Nanobody variants against a Flavobacteriales SnoaL-like protein

A tryptophan on a β-strand was the most distinctive residue of the site on this target, a SnoaL-like domain-containing protein from Flavobacteriales. The site also took in a lysine-rich loop and a helix bearing both aromatic and charged side chains. All structures and outcomes here were computed, and none was tested at the bench.

Target: MMNKLNNMKKLLLLFLVIAFMGCETKTVEVPVKGGEIMLGKNKGSKFYIAPDENVDVVKNLLKSWNNMDPDGMFEVLEDTITWWVATEKKPIKADKEFIKEYLKSYDSISQVVQGYIPHQWEGQQHVVVSVASREKKYKKDGTFEDDRLFERFFVRDGKIFQVQAWSADWYTND

Starting nanobody: DVQLVESGGGLVQPGGSLRLSCAASESILKGNMLAWYRQGPGEQRELVAVIFISGGTNYADSVKGRFTISRDNAKNMVYLLMSNLRPEDTAVYYCNRFLGTPWGQGTQVTVSS

Co-folded model of the target and the binder:
Amino acid sequence: MMNKLNNMKKLLLLFLVIAFMGCETKTVEVPVKGGEIMLGKNKGSKFYIAPDENVDVVKNLLKSWNNMDPDGMFEVLEDTITWWVATEKKPIKADKEFIKEYLKSYDSISQVVQGYIPHQWEGQQHVVVSVASREKKYKKDGTFEDDRLFERFFVRDGKIFQVQAWSADWYTND
Amino acid sequence: DVQLVESGGGLVQPGGSLRLSCAASESILKGNMLAWYRQGPGEQRELVAVIFISGGTNYADSVKGRFTISRDNAKNMVYLLMSNLRPEDTAVYYCNRFLGTPWGQGTQVTVSS
């Protein structure tokens, strides 16, 4: 009788320990959803914040850009990217040779980011990183360009394949 | 105040050649990348060729090996030498700073089959 009661108490304590061990609290990351796709077959899809490793891809690009290092840039760019400039009606294809020649126009580049927003809609196969920044590009003749930028970087498989860009003069004196 | 004046367009037979000219101010030519664009009938304006400050060049795939962009700093001119012309090259051609605005009137190239 006493051995059965002690075994019942041990079994009850074991169930209590198992129950407490099974009640571990895990933080479940709930995606912050907002916005909406308005056009095409994905209409109605919500956006969410994408993982920060996509921001790291863009940070690495802009570090290499600021160092005028096309080899470093092409560690995180696809071999040919699509560049959509807001004033252009069609995208421009850019490869390493294009970027090398472009960079030879400048003595130095300083792009200072105000913020990164990595975002994706449900079912999207790539991440978009939206970036607001100020960019100074110093020409070889001693003059410079000083721009307010908004850019969207399209990231897949750890590389950028498209950039969309809007720019205006930092001082809108016009 | 930005003045870029295109000229040298015309009617040409398939396989023919034309040289387009772009007169620009010294201030535009100095320190800028320069480009030729085109807009075909019912099409969007597209980049055709770029000449960088370095003297390096880049071409749209559709014109590689047929078109040559060049610059003559002494004459304040940019050129587009078009060879082996095709009907699909029919367009209004524009000269501008690379990614620049506003646009000039352009020069019409018509390749009649």

Residues are numbered sequentially along each chain, without an antibody numbering scheme. Each variant was made from, and compared with, the best design so far, called the reference. The starting nanobody was the first reference.

With Phe98Leu in CDR3, the binder was predicted to bind less strongly. Its phenylalanine had touched the target's Trp83, Ile92, Phe98 and Tyr102, whereas leucine reached only Tyr102. Binder Leu99 picked up Ile92, but binder Tyr37 lost its hydrogen bond to target Glu88. A broad ring probably spanned this hydrophobic patch better.

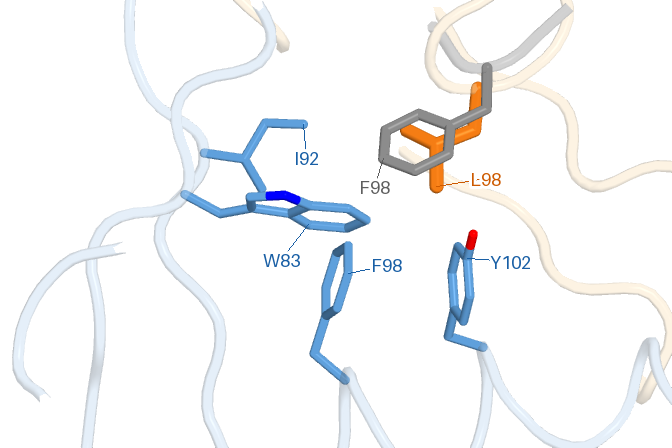
Phe98Leu beside target Trp83, Ile92, Phe98 and Tyr102, with the old side chain gray, the new one orange and target residues blue. Dashes in these pictures mark polar contacts in a single prediction; the text counts only contacts that most of the models share.

For the Leu99Phe variant, also in CDR3, predicted affinity declined. Leucine had lain against target Trp83, Val85 and Glu88. The ring kept Trp83 and Val85 but lost Glu88, as well as costing binder Tyr37 its hydrogen bond there, which suggested that extra bulk disturbed the fit.

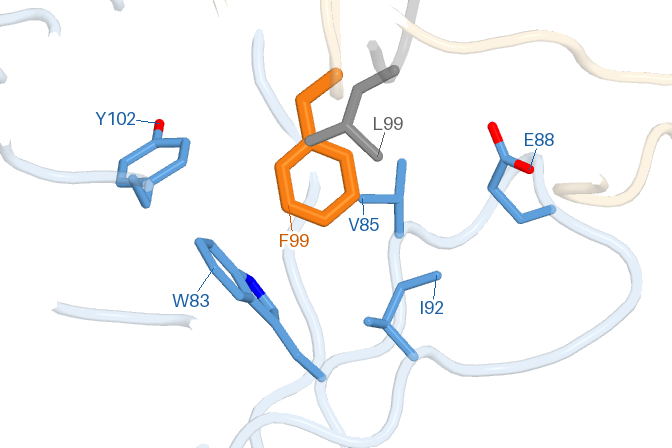
Leu99Phe with target Trp83, Val85 and Glu88.

Leu99Ala gave a far worse binder in the prediction, with no reliable placement on the target. A methyl group was presumably too short to cover target Trp83 and Val85 as leucine had.

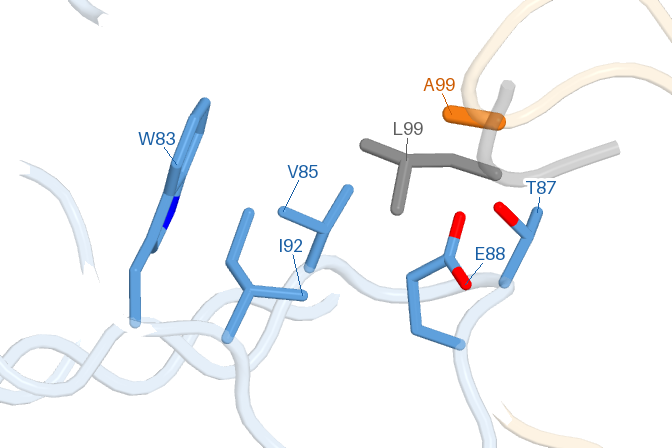
Leu99Ala with target Trp83, Val85 and Glu88.

The Gly31Pro/Phe98Leu complex was modelled as far less tight than the reference, and its geometry was uncertain. The backbone of Gly31, in CDR1, had hydrogen-bonded to target Lys139. Since Phe98Leu alone had done less harm, proline probably added to the damage by constraining that backbone.

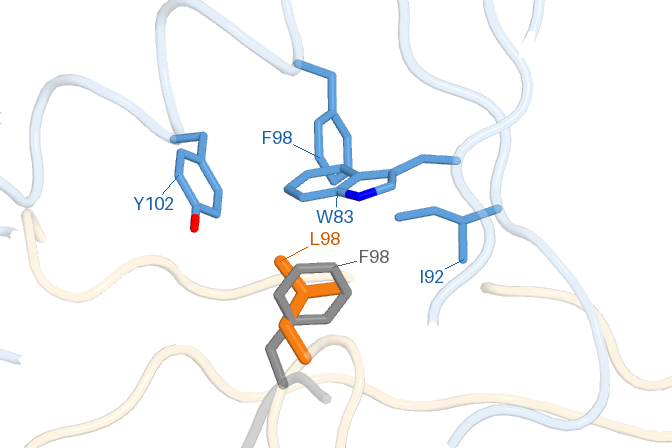
Phe98Leu, from the double mutant, among target Trp83, Ile92, Phe98 and Tyr102.

Ser54Tyr/Asn58Leu in CDR2 was expected to lower affinity sharply, and no dependable complex emerged. Ser54 had hydrogen-bonded to target Glu101 and touched Lys104, while Asn58 had rested on target Phe98. Tyrosine may have crowded the helix, but the two mutations could not be separated.

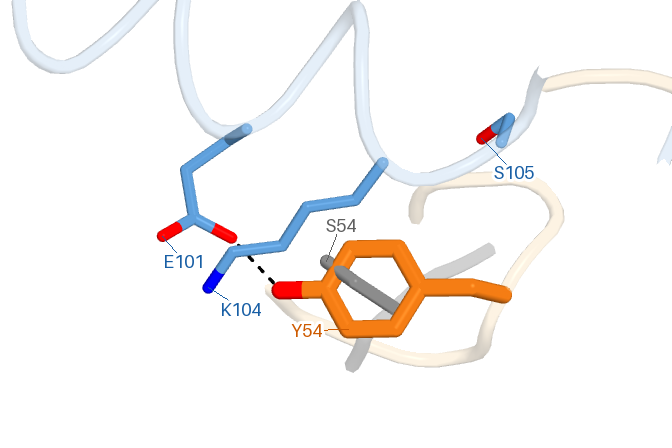
Ser54Tyr near target Glu101, Lys104 and Ser105.

When Gly56Glu was applied in CDR2, predicted binding weakened greatly and the binder could not be placed with confidence. Glycine had only grazed target Glu101. A side chain there may have crowded the turn or strained its backbone, and this one also brought a like charge toward Glu101.

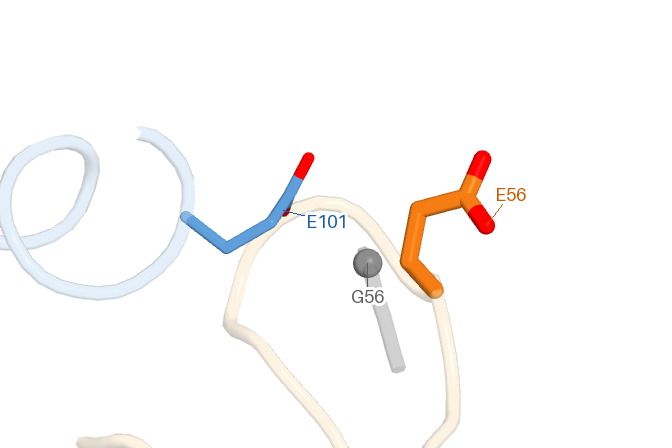
Gly56Glu and target Glu101.

With Gly56Arg/Phe98Gln, the binder was predicted to bind far less strongly, without a trustworthy orientation. Arginine offered the charge opposite to target Glu101, but glutamine replaced the ring on the Trp83 patch with a polar amide. Either mutation could have been responsible.

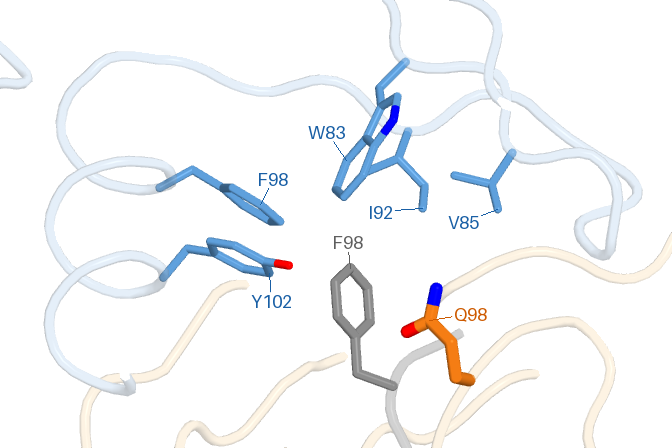
Phe98Gln, laid onto the reference pose, with target Trp83, Ile92, Phe98 and Tyr102.

For the Asn58Ser variant, predicted affinity held about steady. Serine touched target Phe98 as asparagine had, so the amide seemed to contribute little. The reference was kept.

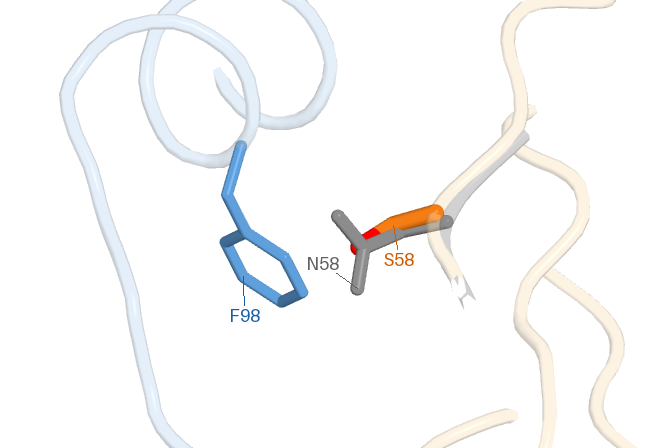
Asn58Ser and target Phe98.

Ser54Gly/Gly56Pro made a far worse binder by prediction, with no clear binding mode. It removed the serine side chain beside target Glu101 and Lys104 and put a rigid residue in place of a flexible one. Lost contact and a distorted CDR2 were both plausible causes.

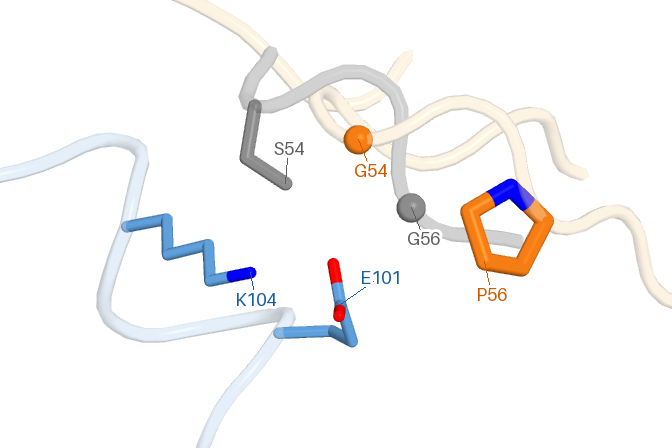
Ser54Gly/Gly56Pro with target Glu101 and Lys104.

The Gly31Phe/Leu99Gly complex was computed to be much looser than the reference, and its arrangement was unresolved. Glycine stripped away the leucine that had covered target Trp83 and Val85. Given the alanine result, that might have sufficed, so little was learned about a ring near target Lys139.

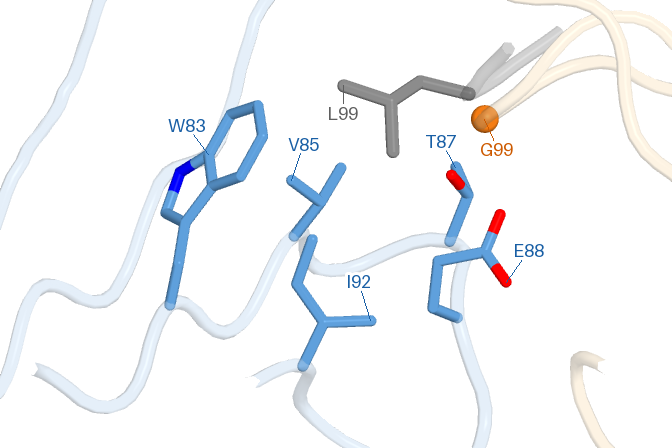
Leu99Gly, from the double mutant, with target Trp83, Val85 and Glu88.

Met33Thr in CDR1 was expected to lower affinity steeply, and it left the docking in doubt. Methionine had stretched across target Tyr102, Ser105 and Tyr106. Short, branched and more polar, threonine probably could not cover that surface.

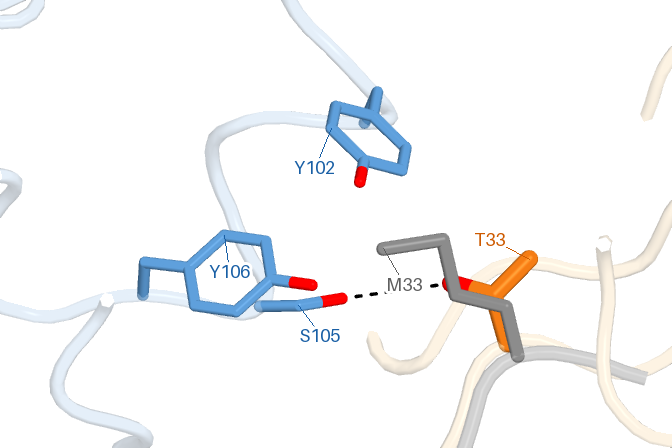
Met33Thr facing target Tyr102, Ser105 and Tyr106.

When Phe52Met was applied in CDR2, predicted binding strengthened. Phenylalanine had touched target Phe98, Glu101 and Tyr102; methionine gave up Tyr102, and the binder shifted. The binder's Gly31 backbone and Asn32 gained hydrogen bonds to target Ser105, and its Met33 moved off Tyr106 and reached target Phe98. The bond from binder Tyr37 to target Glu88 disappeared, so it was apparently dispensable. A flexible side chain may have let the loops settle against the helix. This variant became the reference.

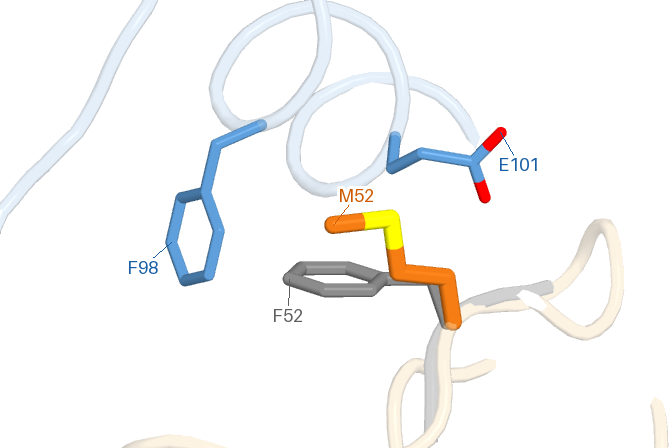
Phe52Met with target Phe98 and Glu101, the old binder laid onto the new pose.

With Ile53Glu in CDR2, the binder was predicted to bind far less strongly. Isoleucine had rested against target Lys104 while its backbone hydrogen-bonded to Glu101. Glutamate kept that bond but lost the Lys104 contact and set its carboxylate close to Glu101. Repulsion was the likely cost, despite the nearby lysine.

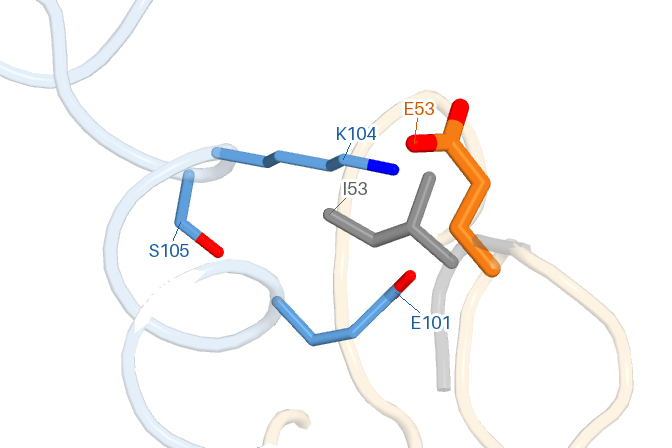
Ile53Glu with target Glu101, Lys104 and Ser105.

For the Gly31Tyr variant, predicted affinity improved. The backbone bond to target Ser105 remained, and the new ring lay against Lys140 and Asp141. Binder Val2 reached target Thr143, binder Ser27 bonded to the Asp141 backbone, and binder Asn32 switched from Ser105 to Lys139. This wider footprint apparently outweighed a lost salt bridge between binder Arg97 and target Glu145. The variant, still carrying Met52, became the reference.

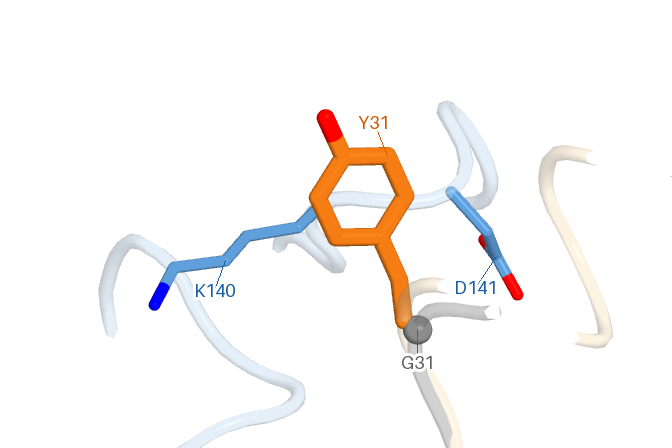
Gly31Tyr with target Lys140 and Asp141.

Tyr31His/Met52Ile yielded a far worse binder in the model, with no credible pose. Histidine offered a smaller ring to target Lys140 and Asp141, and isoleucine put a stiffer, branched side chain against target Phe98 and Glu101. Neither was tested alone.

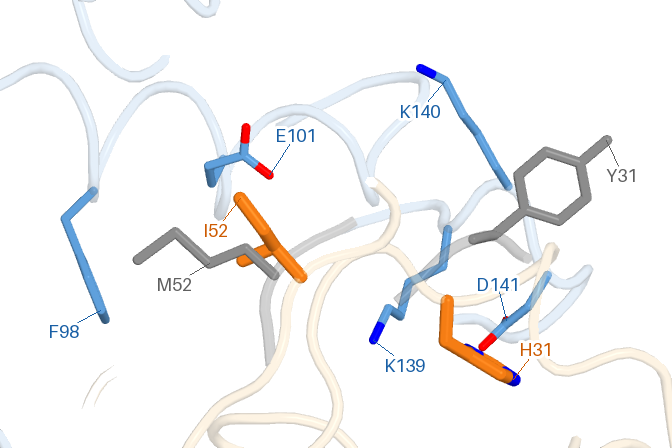
Tyr31His/Met52Ile, laid onto the reference pose, with target Phe98, Glu101, Lys140 and Asp141.

The Tyr31Phe complex was predicted to be far less tight than the reference, and its structure could not be trusted. Only the hydroxyl had been removed. The charged surroundings of target Lys140 and Asp141 may have favored a polar tip, but no hydrogen bond to that hydroxyl had been seen, and the contacts did not explain so large a drop.

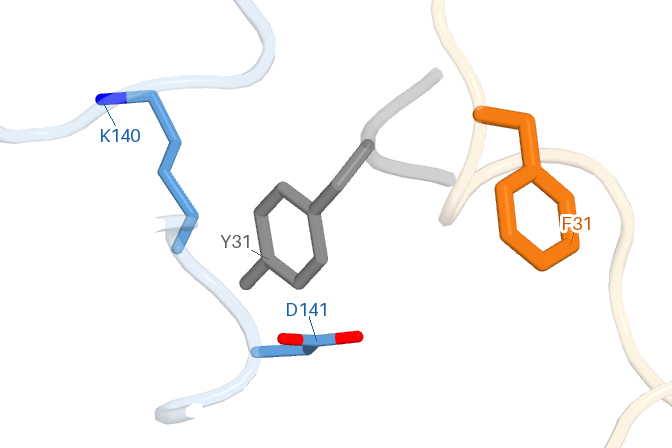
Tyr31Phe with target Lys140 and Asp141.

Tyr31Glu/Asn58Tyr in the binder was expected to raise affinity. Glu31 kept the backbone bond to target Ser105 and the contact with Lys140, but let go of Asp141. Where Asn58 had by then only brushed target Phe98, Tyr58 lay against both Phe98 and Ile92 and hydrogen-bonded to the Lys93 backbone. The Arg97 salt bridge to target Glu145 returned, while the contacts that binder Val2, Ser27 and Asn32 had gained with Tyr31 were lost. Neither mutation could be credited alone, and both were kept.

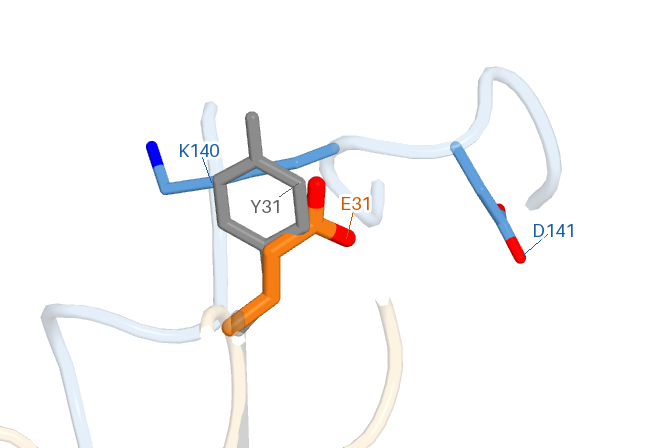
Tyr31Glu with target Lys140 and Asp141.

That variant was the best overall. It differed from the start by Gly31Glu/Phe52Met/Asn58Tyr and was predicted to bind far better, with a confidently modelled interface.

Final nanobody: DVQLVESGGGLVQPGGSLRLSCAASESILKENMLAWYRQGPGEQRELVAVIMISGGTYYADSVKGRFTISRDNAKNMVYLLMSNLRPEDTAVYYCNRFLGTPWGQGTQVTVSS

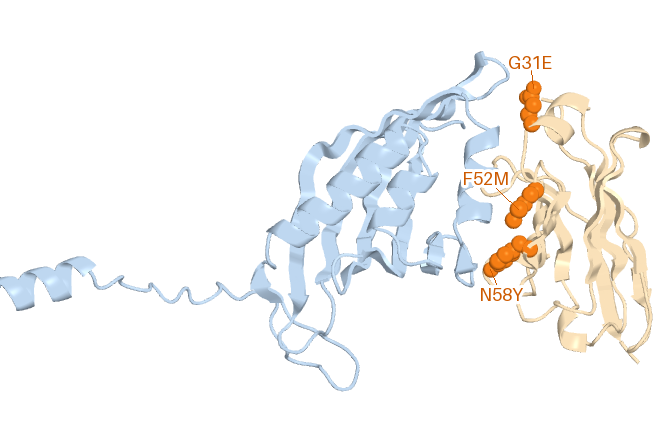
The final complex, with the target pale blue, the binder pale orange and side chains that differ from the start as orange spheres.

The predictions favored covering the target's hydrophobic patch of Trp83, Val85, Ile92, Phe98 and Tyr102 with an aromatic ring at binder position 98 and a leucine at 99, where both smaller and bulkier residues fared worse. Along the helix, they favored long, flexible methionines at binder positions 33 and 52. Target Glu101 took hydrogen bonds from binder Ile53 and Ser54, and the framework at binder residues 43 to 47 met target Lys89 and Ile92. Position 31 suited a side chain with a polar end reaching target Lys140, and tyrosine at 58 extended the cover of the patch, though it was tested only alongside Glu31. The predictions argued against acidic residues near target Glu101, shortening binder Met33 or Leu99, and phenylalanine at 31. Binder Gly56 was best left alone, since every variant that replaced it fared far worse.